# Mutating a nanobody against tryptophan synthase

The target was tryptophan synthase from Paenibacillaceae: MMSSMRSPLNVEAYRAAQERGEALLVGYLVAGDPTIEESFEMIQASAQAGIDIIELGVPSPDPFIDGEVIKRAHKRALDAGASASEGLLDLWRRVRREVPRPIWAMGYKNELVDEGLYRRLVSEGLIDALVLPDSSLEEQIRIQREVGESGIDVIRFINSGMDDATIREICDGATIIYAQSYSGTTGDPMASVNGLSVLCDRIRPHLPEGLLVAGFGLRSPDRVGKAVQSGFDGAVVGSVLVSRCENREKDYLYRLVAEMKLETMGSSTRG

The starting nanobody, numbered sequentially, was: EVQLVESGGGLVQAGGSLRLSCVASGILLSNTLMAWYRQPPGNERDWVATIFDDLIKYADSVKGRFTVSRDNAKNTLYLQMNSLEPEDTATYYCWDYSTQIWGQGTLVTVSS

Modelled complex:
Amino acid sequence: MMSSMRSPLNVEAYRAAQERGEALLVGYLVAGDPTIEESFEMIQASAQAGIDIIELGVPSPDPFIDGEVIKRAHKRALDAGASASEGLLDLWRRVRREVPRPIWAMGYKNELVDEGLYRRLVSEGLIDALVLPDSSLEEQIRIQREVGESGIDVIRFINSGMDDATIREICDGATIIYAQSYSGTTGDPMASVNGLSVLCDRIRPHLPEGLLVAGFGLRSPDRVGKAVQSGFDGAVVGSVLVSRCENREKDYLYRLVAEMKLETMGSSTRG
Amino acid sequence: EVQLVESGGGLVQAGGSLRLSCVASGILLSNTLMAWYRQPPGNERDWVATIFDDLIKYADSVKGRFTVSRDNAKNTLYLQMNSLEPEDTATYYCWDYSTQIWGQGTLVTVSS
């Protein structure tokens, strides 16, 4: 047992990727974008093309942290009827049933926490992790205590602008870390290979059993490859996949994901 | 319904060559990400190569000696293995990312 993660599905996805000599590829898509049915097809295609973990976005009327591509996706999903009381849960149940991948629910506190959606998702066994980018460390710790016995991981965040004492504090008790080479809006590119490697080296000593994932701004297969070469256990891709959904380009989404997955291989011997 | 069947394994002397085949049924290989793996006796399965369309990536241990190709008309993935070494002795498997199915494997023994 080399992982502190609470979700059995997250543990198995990591173990299976390690056995294949791969880093994890996490794909972000907005639930219900561009329509409920097309959203399911895009999610399924991404998994078939090599996505190991589906990060599924809960639509918000005010996605203030996200860049313009993802903001438009939230609007399309809401216009398509992906609300918490109807289309959203039906889509989520279908994905859980038909797409055999861990699901990480990503959303804002208002929709996921304040409106209670996360408790529905947990009680129905529909998620493996929570991603709450507008939450504080204290809120993340509190929610982790609440959902940890249900086998759910609550993701924490680190960026390169944080000092070492802050990084150490965030890593204490963490199971999954999203790391970004530079703090900024979603969609900012990671700076350089050296910047990624430095950030990884600053975090890894404090996260011996946890999953370390490079997040935000990985817009190309080359960038995924650089994150993997820098020592991250996985890479998150988002806005470029969402652009394919906006344009209804399922075949191009498939090809892009497959190219990104190729970049996760040959990362070295186990380690 | 989906099946992957490897063949072409056997006994070969060091320095020799073999070509392995992975024949797919129930799925078109041209539409999916595929890989070759190998499992040396008593060891874990090791990645050999991955192919999608014309994009191919190889493990460092086999670069320059092994070549992956496919024949879409025969729905077959190939692994051409040249300059074989005793360390290449393993059961070789093909893997399909779309269905997450392994083949049954074909044994390659490289004698010195």

All structures and binding outcomes were predicted by computation, and none was measured experimentally.

## T to Q at position 50

In the binder's CDR2, T50 rested against target L262 and M265. With glutamine there, the complex was predicted to form less readily. No reliable pose emerged, perhaps because the longer polar side chain suited this hydrophobic patch poorly. The starting sequence remained the working design.

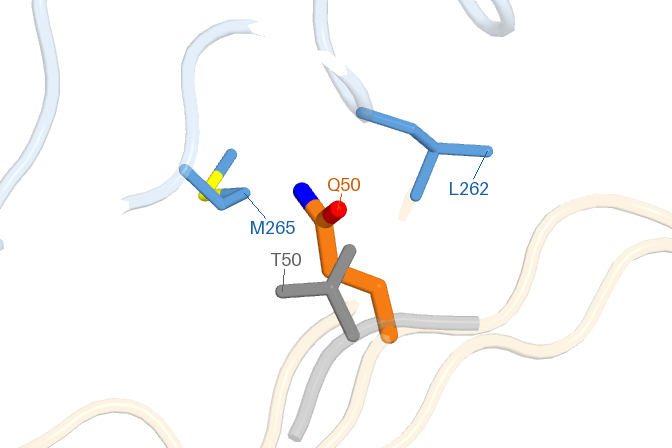
T to Q at position 50, with the old side chain gray, the new one orange, and target L262 and M265 blue. These views use one predicted model apiece and draw its polar contacts as dashes; the text counts only contacts that most of the models share.

## S to N at position 98

In CDR3, S98 lay against target Q48. The asparagine variant had higher predicted affinity and became the working design. N98 only grazed target A47, Q48 and R101, but binder Y97 exchanged its hydrogen bond to target E22 for bonds to the backbone of G50 and I51. The benefit may therefore have been indirect.

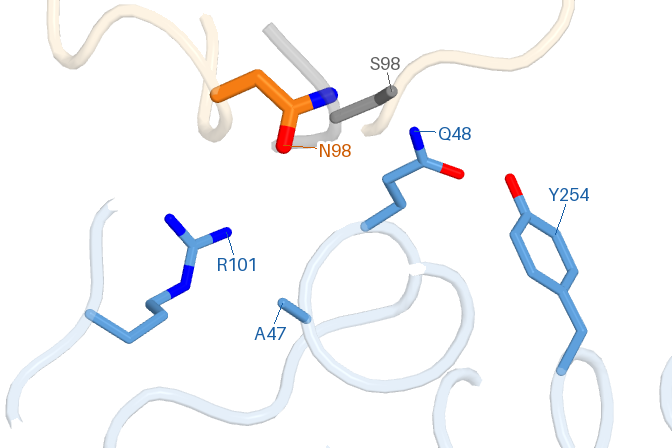
S to N at position 98, with target A47, Q48 and R101.

## N to G at position 98

Glycine removed the side chain that brushed target A47, Q48 and R101. Predicted binding was essentially untouched, and N98 stayed. The G98 backbone bonded to target R101 and binder Y37 to the backbone of target R20, possibly offsetting the loss of Y97's new bonds.

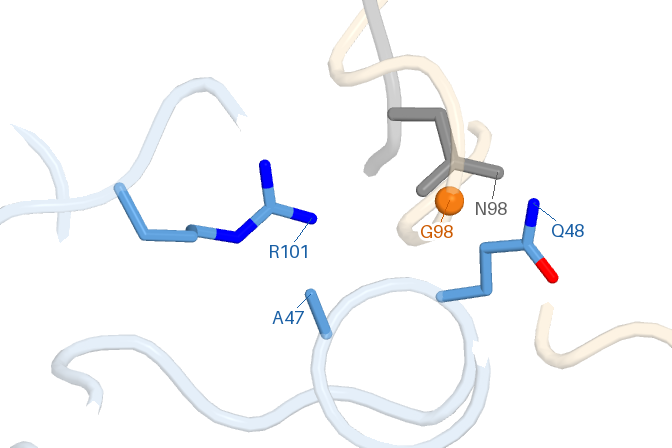
N to G at position 98, with target A47, Q48 and R101.

## F to Y at position 52

F52 in CDR2 contacted target A49, Y254 and A258, all in helices. Tyrosine was predicted to make the nanobody bind far better, and it was carried forward. Its ring still met A49 and A258, but the added hydroxyl had no evident partner, so the contacts did not explain the gain.

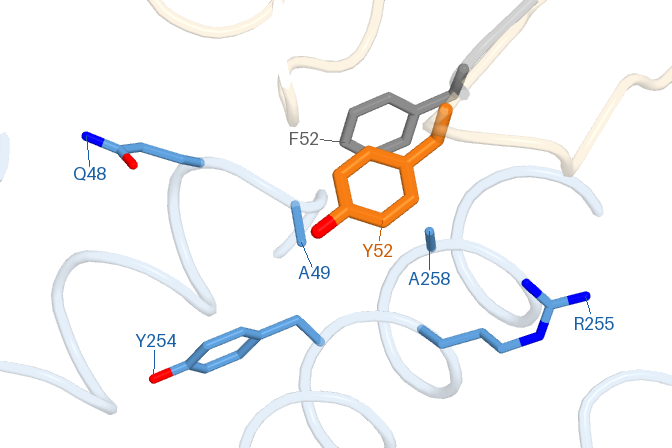
F to Y at position 52, with target A49, Y254 and A258.

## N to F at position 98

In the new working design, N98 pressed against target Q48 and hydrogen-bonded to R101. With phenylalanine, the complex was expected to form far less readily. The variant could not be placed confidently; a bulky ring may have been hard to accommodate here.

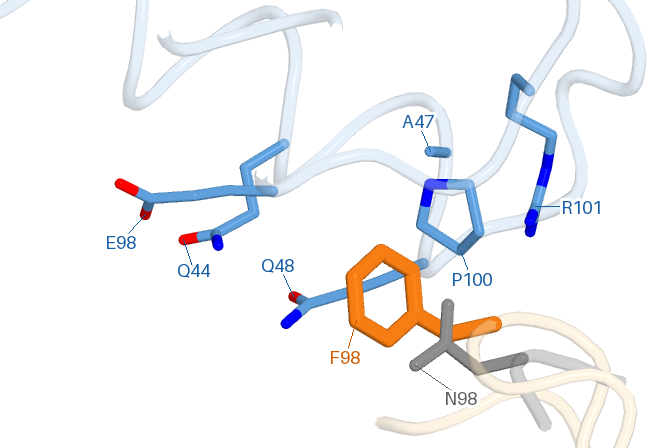
N to F at position 98, with target A47, Q48 and R101.

## L to D at position 55

L55 in CDR2 lay along the target helix bearing R255, A258 and E259. The aspartate variant had far lower predicted affinity than the working design. Its pose was uncertain, but lost hydrophobic packing and repulsion from E259 were plausible causes.

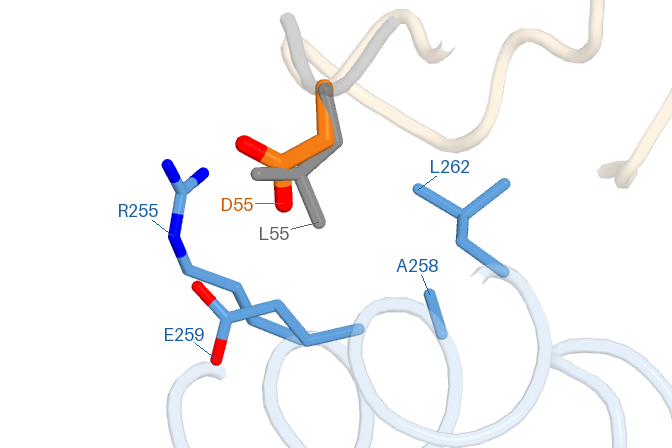
L to D at position 55, overlaid on the earlier design's pose, with target R255, A258 and E259.

## N to R at position 98

Arginine replaced the asparagine that engaged target Q48 and R101. Binding was predicted to be severely compromised. R98 still touched Q48 but made no bond to R101, and binder Y97 and Q100 lost bonds to target G50 and R20, respectively. Repulsion from R101 may have contributed, although bulk would account for both arginine and phenylalanine.

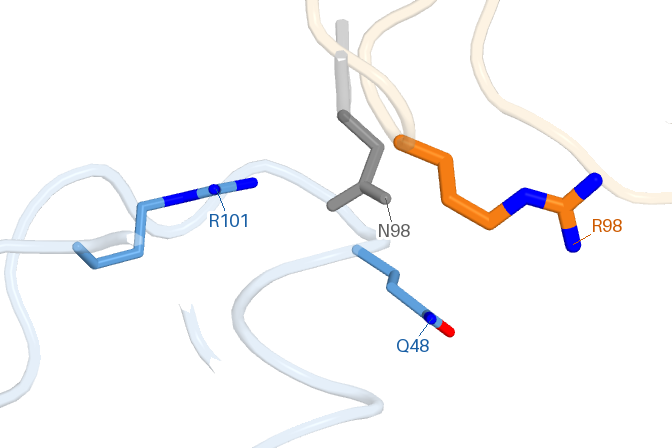
N to R at position 98, with target Q48 and R101.

## L to Q at position 33

L33 in CDR1 leaned on target K261. Glutamine was predicted to make the nanobody bind far worse. No dependable pose was found, but a polar amide was probably a poor partner for the hydrocarbon stem of that lysine.

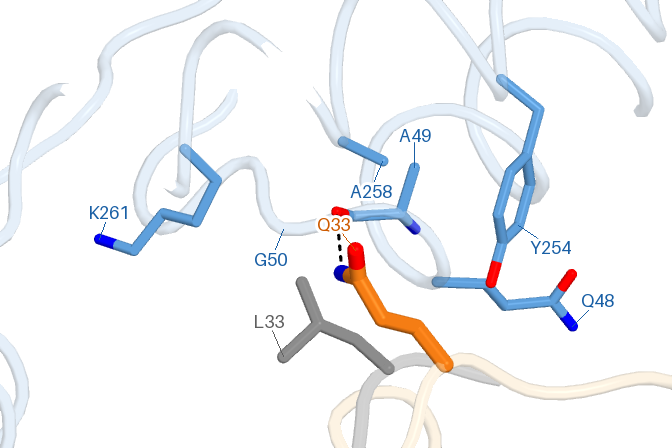
L to Q at position 33, with target A49, A258 and K261.

## Y to P at position 97

Y97 in CDR3 contacted target Q48, G50, D52 and R101, hydrogen-bonding to the backbone from G50 to D52 and to the D52 side chain. With proline, the complex was predicted to form far less readily. The binding geometry was unresolved. Proline cannot donate hydrogen bonds and may also have distorted the loop.

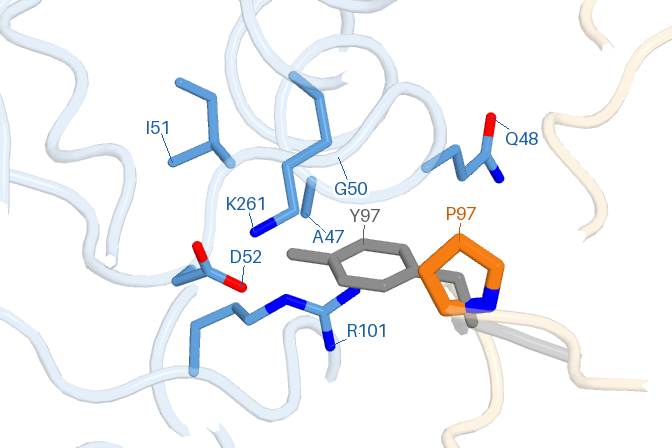
Y to P at position 97, with target G50, I51, D52 and R101.

## L to Y at position 55

Tyrosine replaced the leucine lying against target R255, A258 and E259. Computed affinity fell far below that of the working design, and no trustworthy pose resulted. Together with the aspartate variant, this suggested a preference for a moderately sized aliphatic side chain.

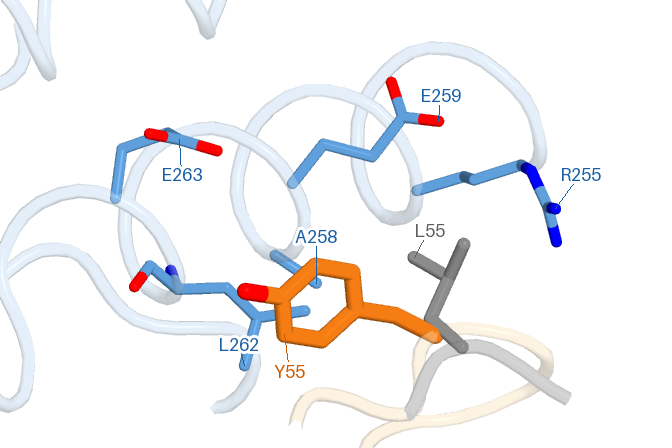
L to Y at position 55, overlaid on the earlier design's pose, with target R255, A258 and E259.

## Y to S at position 52

The binder's Y52 ring covered target A49 and A258. With serine, modelled binding was greatly compromised. S52 only skimmed target Y254, the nanobody shifted, and its Y97 lost the bonds to the target backbone. The ring probably helped to position the whole binder.

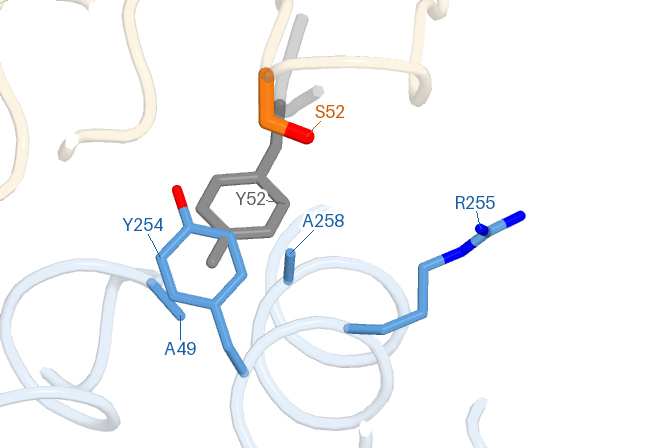
Y to S at position 52, with target A49, Y254 and A258.

## L to I at position 33

L33, which contacted target K261, was exchanged for its isomer. This mutation was predicted to make the nanobody bind far worse. I33 reached both A258 and K261, and binder D53 gained a salt bridge to target R255, but binder Y52 lost target A49 and binder K57 lost its bond to the target L262 backbone. Branching nearer the main chain may have disturbed the fit, though the contacts gave no clear explanation.

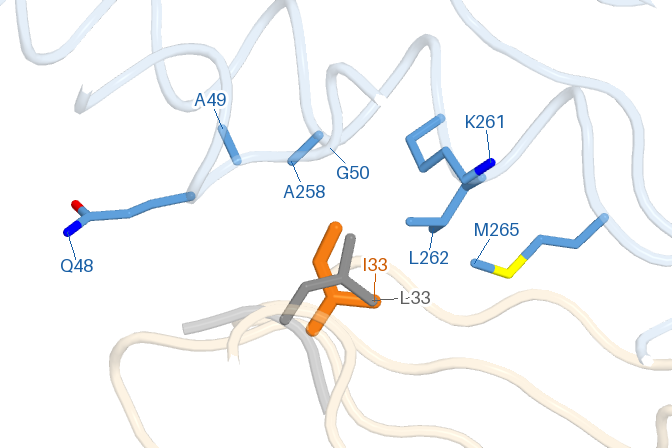
L to I at position 33, with target A258 and K261.

## Y to N at position 97

Asparagine replaced the tyrosine bonded to the target loop from G50 to D52. The complex was predicted to form more readily, and this variant became the working design. N97 hydrogen-bonded to the backbone of target A47 and Q48, while its own backbone bonded to R101. Binder L33 gained a backbone-to-backbone bond with target Q48 and packing against A49 and M265. The smaller residue may have let CDR1 settle closer.

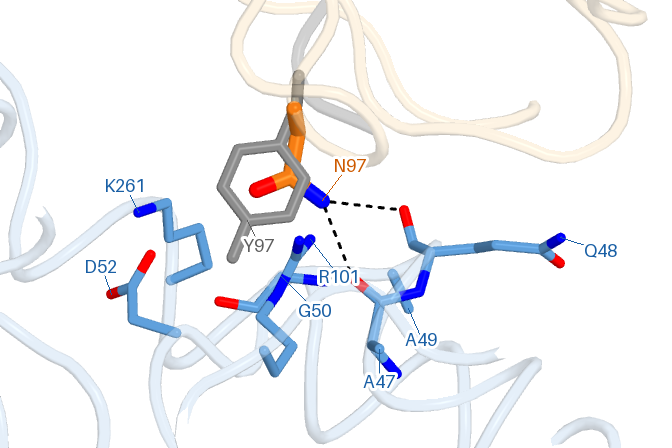
Y to N at position 97, with target A47, Q48 and R101.

## N to A at position 31

N31 in CDR1 made only glancing contact with target Q48. The alanine variant had predicted affinity similar to the working design's and was not adopted. A31 touched Q48 just as lightly, suggesting that this side chain contributed little.

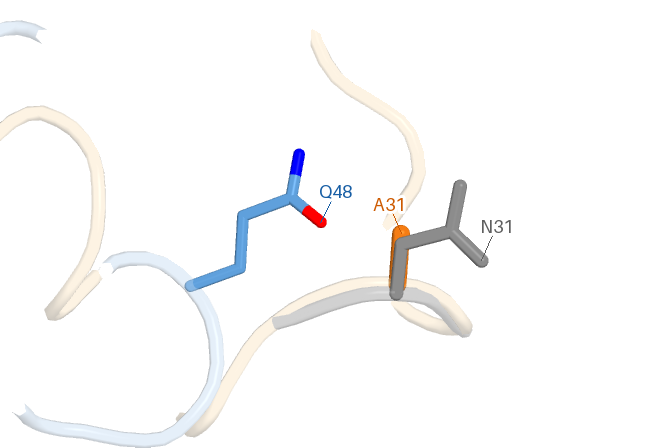
N to A at position 31, with target Q48.

## Y to F at position 52

Binder Y52 now sat against target A49, Y254 and A258. Restoring phenylalanine was predicted to compromise binding severely. The ring kept those neighbours, but binder L33 lost its bond to target Q48 and its packing on A49, and binder N98 no longer packed against Q48. The hydroxyl thus seemed to matter indirectly, perhaps through the seating of the loops.

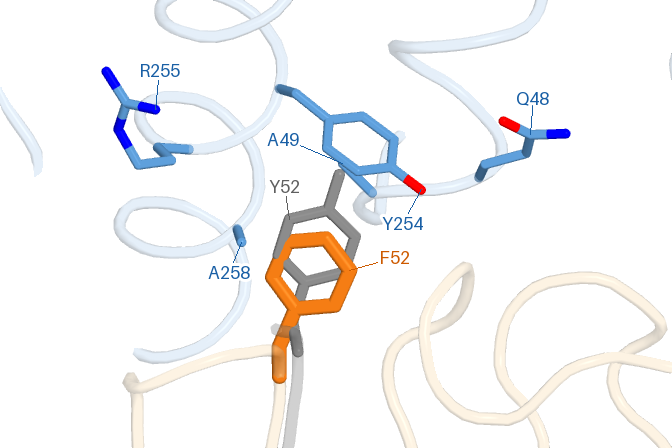
Y to F at position 52, with target Q48, A49, Y254 and A258.

## Y to N at position 52

A small amide replaced the ring that met target A49, Y254 and A258. The nanobody was expected to bind far worse. N52 touched and hydrogen-bonded to Y254 but missed both alanines, and binder L33 and N98 lost the same contacts as with phenylalanine. Polarity alone apparently could not substitute for tyrosine.

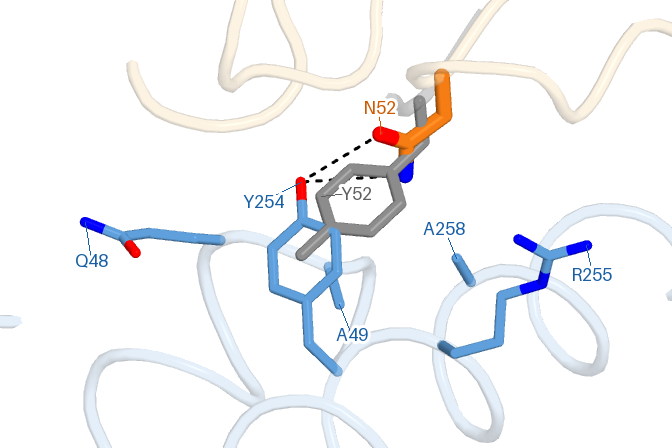
Y to N at position 52, with target A49, Y254 and A258.

## The resulting design and what the target favors

The best design combined S to N at position 98, F to Y at position 52 and Y to N at position 97. It had a confidently modelled interface and was predicted to bind far better than the starting nanobody.

Its sequence was: EVQLVESGGGLVQAGGSLRLSCVASGILLSNTLMAWYRQPPGNERDWVATIYDDLIKYADSVKGRFTVSRDNAKNTLYLQMNSLEPEDTATYYCWDNNTQIWGQGTLVTVSS

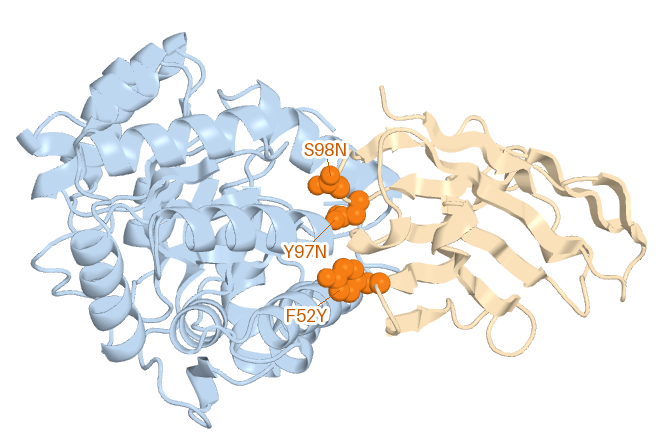
The final complex, with the target pale blue, the binder pale orange and the mutated side chains as orange spheres.

Along the target surface from Y254 to M265, the predictions favored closely fitted packing: leucine at binder positions 33 and 55, threonine over glutamine at 50, and tyrosine at 52. They disfavored polar replacements for the leucines, a ring at 55 and small residues at 52. Even the conservative choices of isoleucine at 33 and phenylalanine at 52 were costly.

Near target A47, Q48 and R101, the predictions favored compact CDR3 residues. Position 97 did best with an asparagine that bonded to the target backbone, and poorly with proline. Position 98 accepted asparagine or, in an earlier working design, glycine, but fared badly with bulky phenylalanine or arginine. Position 31 appeared peripheral, accepting asparagine and alanine alike.